# Shaping a minibinder for a MarR family regulator

Our target was a regulatory protein of the MarR family, from Pseudomonadota. Its site combined a helical surface, a short stretch of strand and a loop rich in positive charge.

The target sequence, possibly one domain of the protein: MKSLRQLLRERHEWMEARIFEGAERKGYGGITPAMSRLYGQISREPIGLSELARQMGISRQAIHKMVGEGVQAGFLELVDSEEDRRIKLVRFSLEGLRMADAARQEMESIEQELAERIGGEDLEELRRILAKAWY

The starting binder, 80 residues long: VNIESLLDWVESSDSKIDVEVRFEAEKLLFETEEIQDKIEAAGGSSEELLEEFEEALSFAISYMVKNGYDEDEILAALFA

The predicted pose of the binder on its target:
């Protein structure tokens, strides 16, 4: 019998693979899993590079390289903090927002498919259980 | 030469230099530091790596000066 940890990993990987397939169909092919995780940490508000590194648990050099890759790809842009010019902020570009929206739409499609396969009530109960504080 | 000190100075400076310039400067300095790490790993005596290091450092400093950083402050941090 598979552990809960293994079940969760397998479901996450399946959904991630589906999102990448959808992204390719919508013209966003070539986004690596690492960059996908970076983009997933960026909300609607600009975020500081130091805070982003902390959230992802990686070094300042690693986050700097990844953000640079996102800027080069045209999905991210750098913004000065008006309150403290020492802080470099990053946010989605307009094209980055379109890419993030495409990913959101694909996730909604995957969840609709899941509701058909396992039942909508079971899917929503699963969501509720996962959203509880485990620690 | 102390690349880490210069990186710390760039990252902590309250400067009027544009965010894209500051980010590019940091990128160039991180790349230079990687070469310095390779030299240290090779026991400090690879002529090719030493030349590569000098070229990368010279390029980084030139970029910074051309884009508004003060040369004296760069050198002070580099040799701190």
């Amino acid at each position: 019998m598979k552990s809960l940890r293994q079940l969760l990993r397998e479901r996450h990987e399946w959904m991630e693979a589906r999102i990448f397939e959808g992204a390719e169909r919508k013209g966003y092919g070539g986004i690596t899993p690492a960059m996908s995780r970076l983009y997933g940490q960026i909300s609607r508000e600009p975020i500081g590079l130091s805070e982003l590194a902390r959230q992802m648990g990686i070094s300042r050099q690693a986050i700097h390289k990844m953000v640079g890759e996102g800027v080069q790809a045209g999905f991210l842009e750098l913004v000065d903090s008006e309150e403290d010019r020492r802080i470099k902020l990053v946010r989605f570009s307009l094209e980055g927002l379109r890419m993030a929206d495409a990913a959101r739409q694909e996730m909604e499609s995957i969840e609709q498919e899941l509701a058909e396969r396992i039942g909508g009530e079971d899917l929503e109960e699963l969501r509720r259980i996962l959203a509880k504080a485990w620690y | 030469v102390n690349i880490e000190s210069l990186l710390d100075w760039v990252e902590s400076s309250d400067s009027k230099i544009d965010v894209e310039v500051r980010f590019e400067a940091e990128k160039l300095l991180f790349e230079t530091e990687e070469i310095q790490d390779k030299i240290e790993a090779a026991g400090g005596s690879s002529e090719e790596l030493l030349e590569e290091f000098e070229e990368a450092l010279s390029f980084a400093i030139s970029y910074m000066v051309k884009n508004g950083y003060d040369e004296d402050e760069i050198l002070a941090a580099l040799f701190a």

On the target, the helical surface included Leu49, Arg60, Gln61 and His64, the strand carried Leu78 and Val79, and the loop held Asp80, Arg85, Arg86 and Lys88. The binder faced them with its first two helices and the connecting loop.

Every structure and every change in binding here was predicted, not measured. All swaps were in the binder, and each mutant was built on and compared with the best design so far, which I'll call the baseline.

## Isoleucine 17 to valine, arginine 22 to glutamate, phenylalanine 23 to leucine

At the start, Ile17 grazed the target's Arg85, Arg22 formed a salt bridge with its Asp80, and Phe23 nestled among its Leu49, His64, Val67, Gly68, Leu78 and Lys88.

Predicted affinity fell sharply, and the mutant could not be placed reliably on the target. Reversing a paired charge and removing a well-packed ring were both plausible causes.

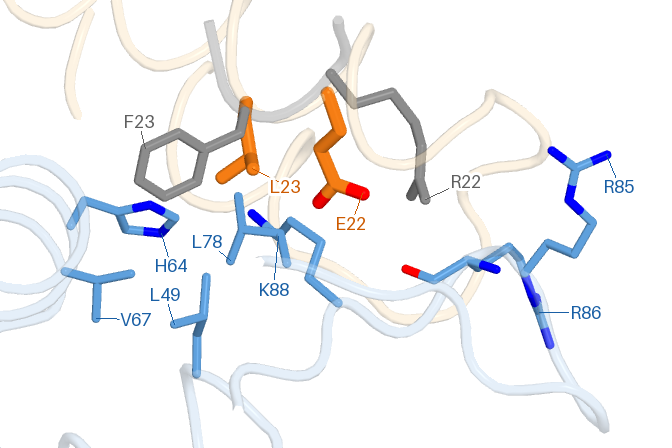
Phenylalanine 23 to leucine and arginine 22 to glutamate, with old side chains gray, new ones orange, and target residues including His64, Leu78 and Arg85 blue. These views use one predicted model apiece and draw its polar contacts as dashes; some don't hold up in repeat predictions, and the text doesn't count them.

## Isoleucine 17 to valine, arginine 22 to alanine, phenylalanine 23 to isoleucine

Here the same loop residue, salt-bridging arginine and packed ring were replaced.

This mutant ranked far worse, with no dependable binding geometry. Alanine added no opposing charge, so simply losing the original side chains may have been enough.

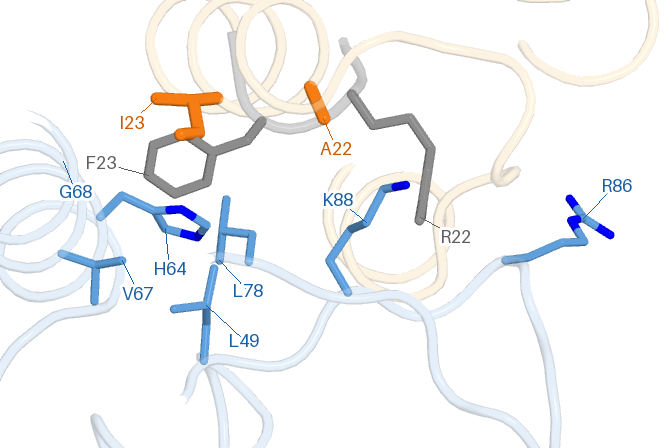
Phenylalanine 23 to isoleucine and arginine 22 to alanine, near the target's Leu49, His64 and Leu78.

## Isoleucine 17 to alanine, aspartate 18 to proline, glutamate 51 to arginine

In the binder's loop, Ile17 brushed the target's Arg85, and Asp18 sat near its similarly charged Asp80. Glu51, on helix 3, had no lasting contact.

The ranking hardly moved, so the baseline stayed. Ala17 gained a backbone hydrogen bond to target Arg85, and Pro18 removed the like-charge pairing, but any benefit was apparently small or offset.

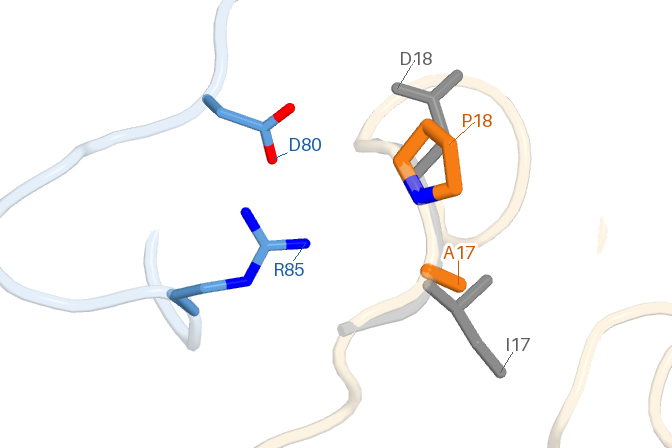
Aspartate 18 to proline and isoleucine 17 to alanine, beside the target's Asp80 and Arg85.

## Valine 19 to tyrosine, arginine 22 to tyrosine, phenylalanine 30 to glutamine

Now consider helix 2. Val19 rested on the target's strand, Arg22 paired with its Asp80, and Phe30 lay across its Arg60, Gln61 and His64.

Together, these swaps were expected to hurt badly. No credible complex emerged, so I can only suggest that the tyrosines crowded the interface while glutamine gave up aromatic packing.

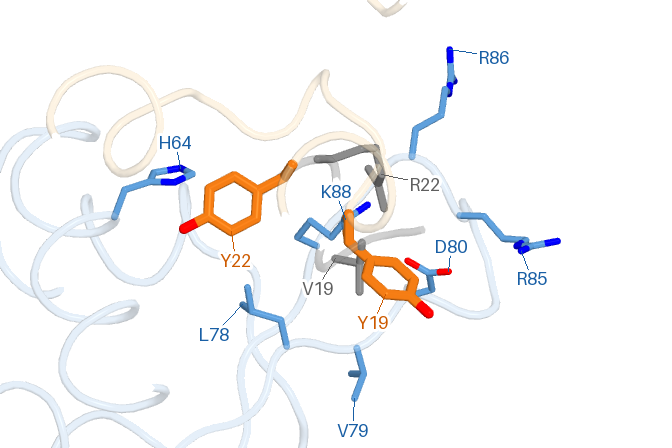
Valine 19 and arginine 22 to tyrosine, facing the target's Leu78, Val79 and Asp80.

## Valine 19 to alanine, phenylalanine 23 to tryptophan, lysine 27 to arginine

Val19 and Phe23 both pressed against the target's Leu78 and Lys88, while Lys27, farther along helix 2, just reached its His64.

Predicted affinity decreased steeply, and the binder's placement became uncertain. Alanine may have left a gap, and tryptophan may have been too large for phenylalanine's space.

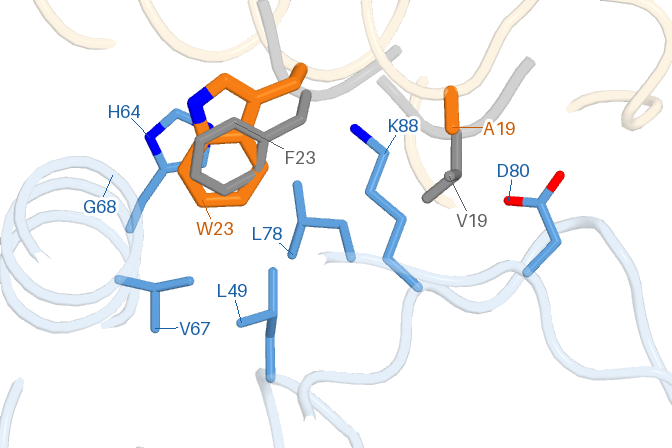
Phenylalanine 23 to tryptophan and valine 19 to alanine, with the target's His64, Leu78 and Lys88.

## Glutamate 4 to leucine, lysine 16 to isoleucine, arginine 22 to glutamate

Glu4, on helix 1, skimmed the target's Arg60, and the loop's Lys16 its Arg85. Arg22 held both target Asp80 and the backbone of Arg85.

The mutant ranked worse. Leu4 and Ile16 stayed peripheral, while Glu22 formed a salt bridge with target Lys88. That new pairing probably failed to replace what arginine had supplied.

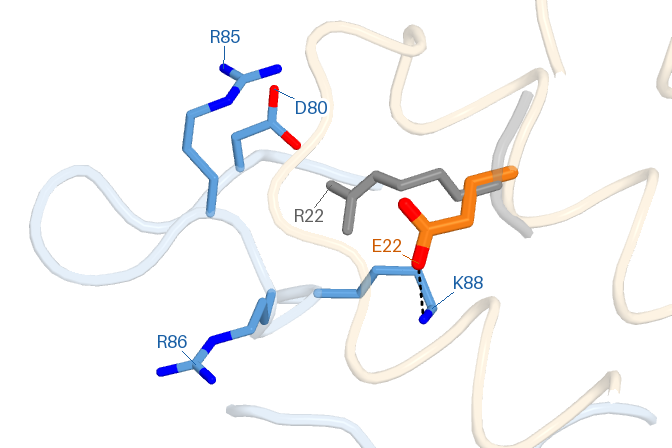
Arginine 22 to glutamate, among the target's Asp80, Arg85, Arg86 and Lys88.

## Serine 12 to alanine, serine 13 to valine, glutamate 20 to lysine

Where helix 1 met the loop, both serines lightly touched the target's Arg86. Glu20, on helix 2, grazed its Leu78.

Predicted affinity increased, and this became the baseline. The new side chains touched the same partners just as lightly, so their contacts did not explain the gain. Alanine favors helices and perhaps steadied the end of helix 1.

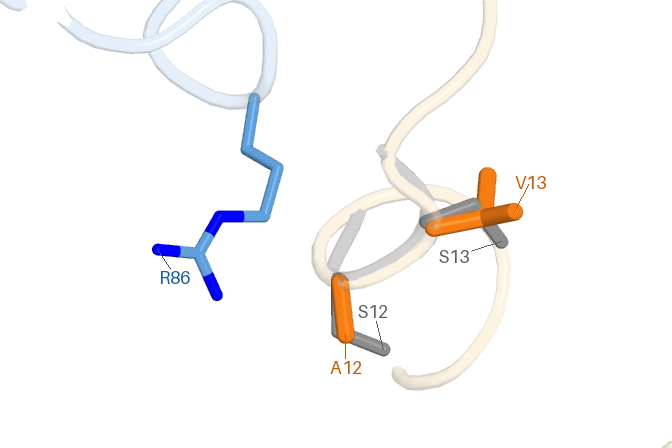
Serine 12 to alanine and serine 13 to valine, near the target's Arg86.

## Aspartate 18 to proline, serine 45 to glycine, tyrosine 63 to phenylalanine

Asp18 still lay close to the target's acidic Asp80. Ser45, in a loop, and Tyr63, on helix 3, had no stable partner on the target.

The combination ranked better and was carried forward. Pro18 only brushed target Asp80, plausibly easing repulsion. Remember, though, that the same proline had appeared in a mutant that made no difference, so the other swaps or the new background may have mattered.

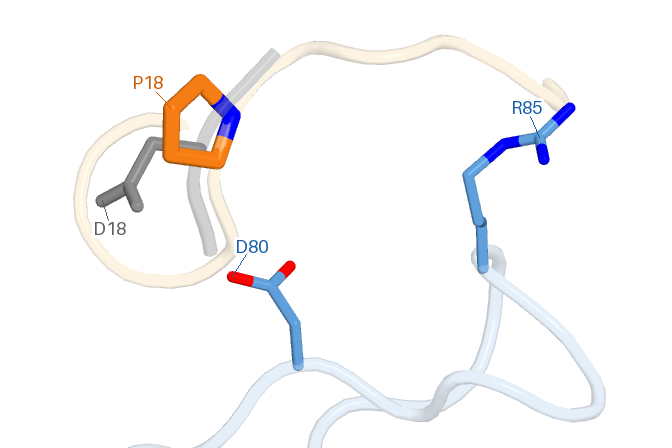
Aspartate 18 to proline, beside the target's Asp80 and Arg85.

## Glutamate 4 to tryptophan, glutamate 11 to glutamine

In this baseline, both of these helix 1 glutamates formed salt bridges with the target's Arg60.

A large drop in predicted affinity followed. Both replacements lay against that arginine, and Gln11 hydrogen-bonded to it. Because contact survived while the salt bridges vanished, I infer that negative charge mattered here.

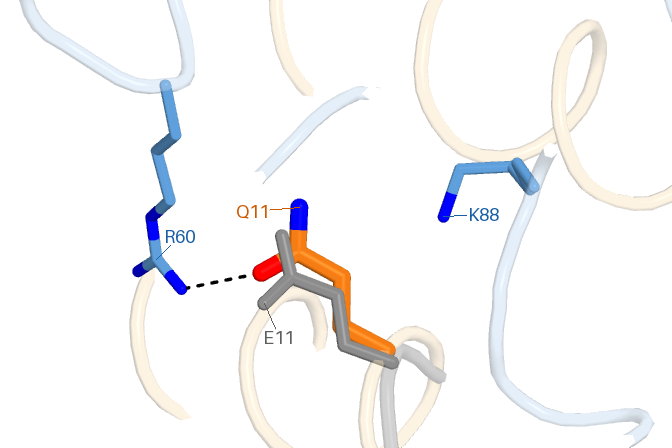
Glutamate 11 to glutamine, with the target's Arg60 and Lys88.

## Aspartate 14 to glutamate, valine 19 to isoleucine, arginine 22 to histidine

Asp14, in the binder's loop, paired with the target's Arg85. Val19 covered the target's strand, and Arg22 bridged to its Asp80.

This mutant ranked far below the baseline. Ile19 kept the packing but lost a backbone hydrogen bond to target Asp80. Neither Glu14 nor His22 retained a salt bridge, and Glu4 lost its own to target Arg60. Even modest changes in shape seemingly upset the polar network.

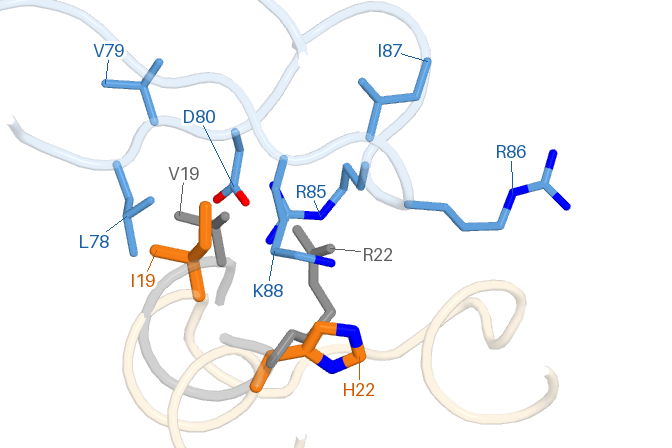
Valine 19 to isoleucine and arginine 22 to histidine, against the target's Leu78, Asp80 and Lys88.

## Lysine 16 to glycine, glutamate 40 to alanine, leucine 50 to alanine

Lys16 made glancing contact with the target's Arg85. Glu40, on helix 2, and Leu50, on helix 3, made none that persisted.

Predicted affinity was essentially unchanged, and the swaps were not kept. Gly16 remained at the fringe, and neither alanine engaged the target.

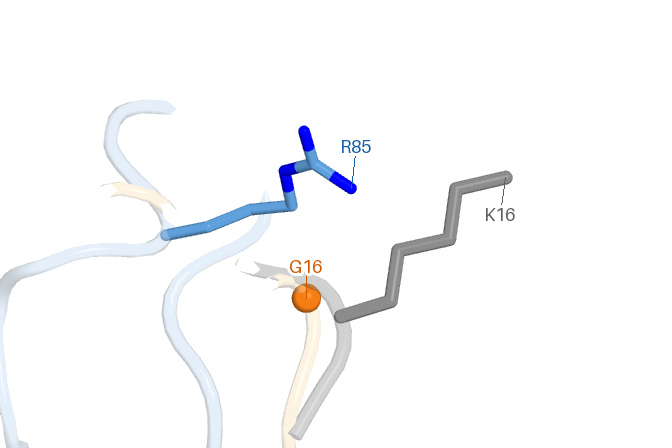
Lysine 16 to glycine, next to the target's Arg85.

## Glutamate 11 to arginine, aspartate 14 to glutamate, phenylalanine 23 to leucine

Glu11 and Asp14 paired with the target's Arg60 and Arg85, respectively, while Phe23 occupied the largely nonpolar patch around its Val67.

The set was expected to hurt greatly, and it yielded no trustworthy complex. Arg11 probably repelled target Arg60, and leucine may have underfilled the patch.

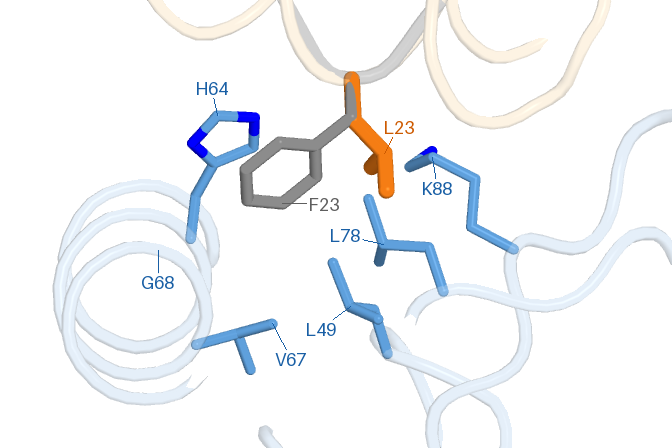
Phenylalanine 23 to leucine, with the mutant laid onto the baseline's pose near the target's Leu49, His64 and Val67.

## Glutamate 33 to asparagine, aspartate 70 to serine

Glu33, on helix 2, just reached the target's Gln61, and the loop residue Asp70 had no regular contact.

The mutant ranked about level, leaving the baseline in place. Neither new residue held on to the target, suggesting that the faint contact had contributed little.

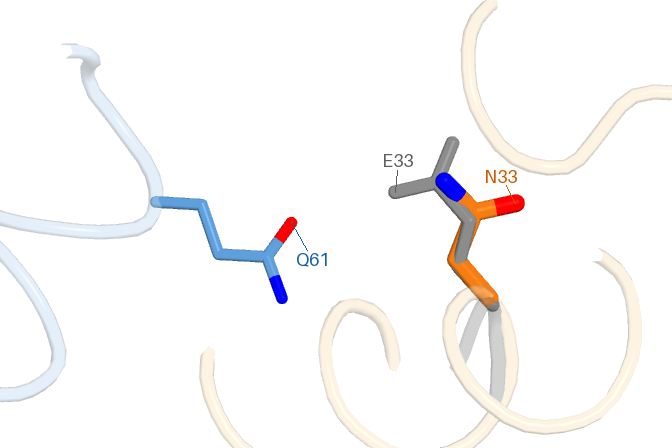
Glutamate 33 to asparagine, near the target's Gln61.

## Glutamate 4 to aspartate, aspartate 8 to tyrosine, proline 18 to lysine

Glu4 and Asp8 were both salt-bridged to the target's Arg60, and Pro18 skirted its Asp80.

Predicted affinity plunged, and the bound arrangement could not be settled. Shortening one acid and removing another likely weakened the hold on target Arg60, although Lys18 could also have disturbed the binder's loop.

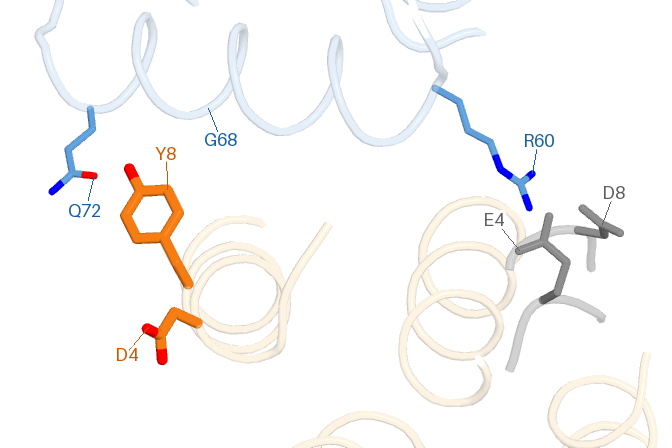
Glutamate 4 to aspartate and aspartate 8 to tyrosine, overlaid on the baseline's pose with the target's Arg60, Gly68 and Gln72.

## Leucine 7 to phenylalanine, arginine 22 to lysine, lysine 27 to arginine

Leu7, on helix 1, grazed the target's Arg60, and Lys27 its His64. Arg22 linked target Asp80 and the Arg85 backbone.

Although every charge was preserved, the mutant ranked far worse. Lys22 kept the hydrogen bond but lost the salt bridge, and Arg27 stayed marginal. Phe7 settled against target Arg60, which lost its bridge to Glu4 and its packing with Glu11. Perhaps lysine could not mimic arginine's forked tip, or the new ring displaced the acids.

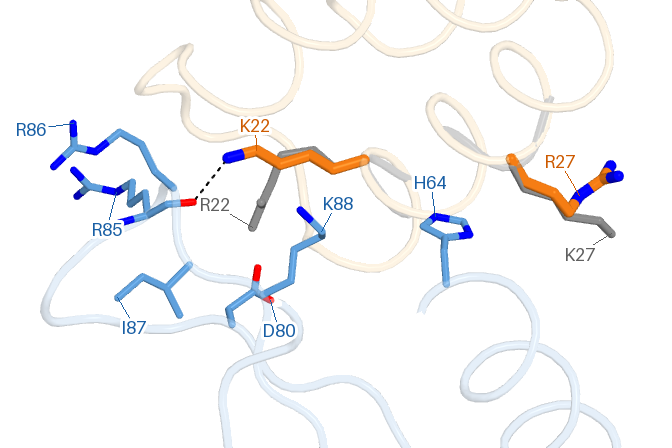
Arginine 22 to lysine and lysine 27 to arginine, with the target's His64, Asp80 and Arg85.

## Lysine 16 to glycine, glutamate 40 to alanine

We have seen these swaps before, but here Leu50 was retained. Lys16 brushed the target's Arg85, and Glu40 lay off the interface.

The pair was expected to help, and it entered the baseline. Gly16 made little contact itself, but Asp14 now also packed against target Arg85, possibly because glycine let the loop adjust and removed a nearby positive charge. The comparison suggested that leucine 50 to alanine had cancelled the benefit earlier, perhaps by loosening the binder's fold.

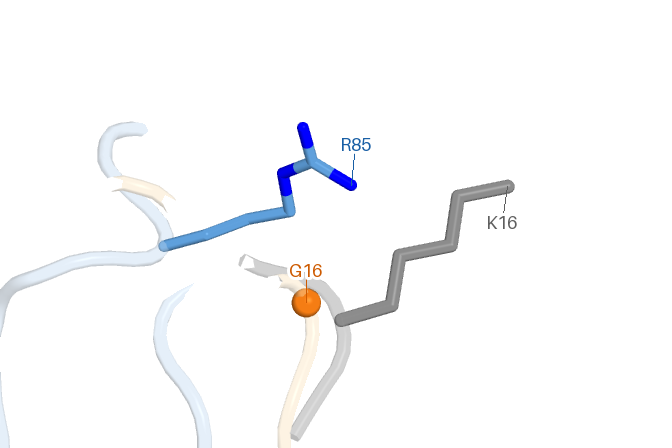
Lysine 16 to glycine, beside the target's Arg85.

## Valine 21 to isoleucine, serine 46 to aspartate, phenylalanine 53 to leucine

These residues sat on helix 2, a loop and helix 3, respectively, none in sustained contact with the target.

Predicted affinity held steady, and the baseline stood. The replacements also stayed off the interface, which probably explained the indifference.

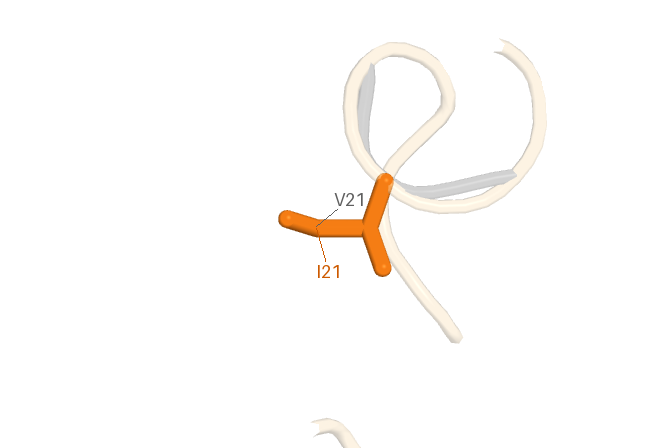
Valine 21 to isoleucine, with no target residue near enough to draw.

## Aspartate 8 to glutamate, aspartate 14 to valine, lysine 27 to valine

Asp8 paired with the target's Arg60, Asp14 paired with its Arg85, and Lys27 lightly touched its His64.

This mutant ranked much worse. Val14 lay against target Arg85 and Arg86, and Val27 against its His64. But Glu8 lost steady contact, the salt bridges from binder positions 4 and 14 disappeared, and Val19 and Arg22 gave up hydrogen bonds. Nonpolar packing apparently could not compensate.

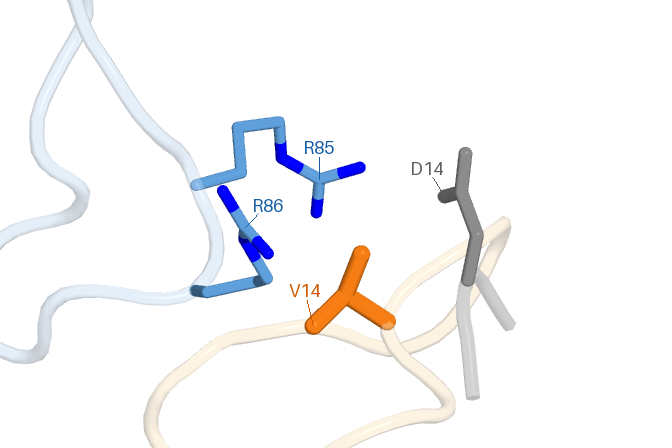
Aspartate 14 to valine near the target's Arg85 and Arg86, with the old binder laid onto the new pose.

## The swaps carried forward

The best design came from lysine 16 to glycine with glutamate 40 to alanine. It had inherited serine 12 to alanine, serine 13 to valine and glutamate 20 to lysine, followed by aspartate 18 to proline, serine 45 to glycine and tyrosine 63 to phenylalanine. It ranked far better than the start, with a confidently predicted interface.

Its sequence: VNIESLLDWVEAVDSGIPVKVRFEAEKLLFETEEIQDKIAAAGGGSEELLEEFEEALSFAISFMVKNGYDEDEILAALFA

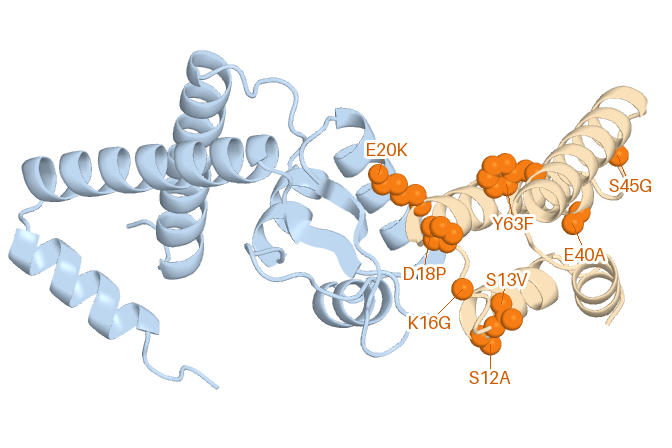
The final complex, with the target pale blue, the binder pale orange and the side chains that differ from the start as orange spheres.

So what did this target want? The predictions favored acids facing its arginines: the binder's Glu4, Asp8 and Glu11 around target Arg60, and Asp14 against target Arg85.

Along helix 2, they favored a compact Val19 on the target's strand, Arg22 reaching its Asp80 and loop backbone, and Phe23 filling the patch around its Leu49, Val67 and Leu78. Phe30 covered the target's Arg60, Gln61 and His64. Glu26 engaged target His64 and Lys88, and Glu34 target Gln61, though neither glutamate was varied.

Because swaps came in groups, these individual preferences remained inferences. Still, every mutant that altered a principal contact ranked worse, while the gains came from the rim or beyond. The predictions therefore favored preserving that core and adjusting its surroundings, and they argued against neutralizing or resizing the acids, replacing Arg22 even with lysine, or changing the bulk of Val19 and Phe23.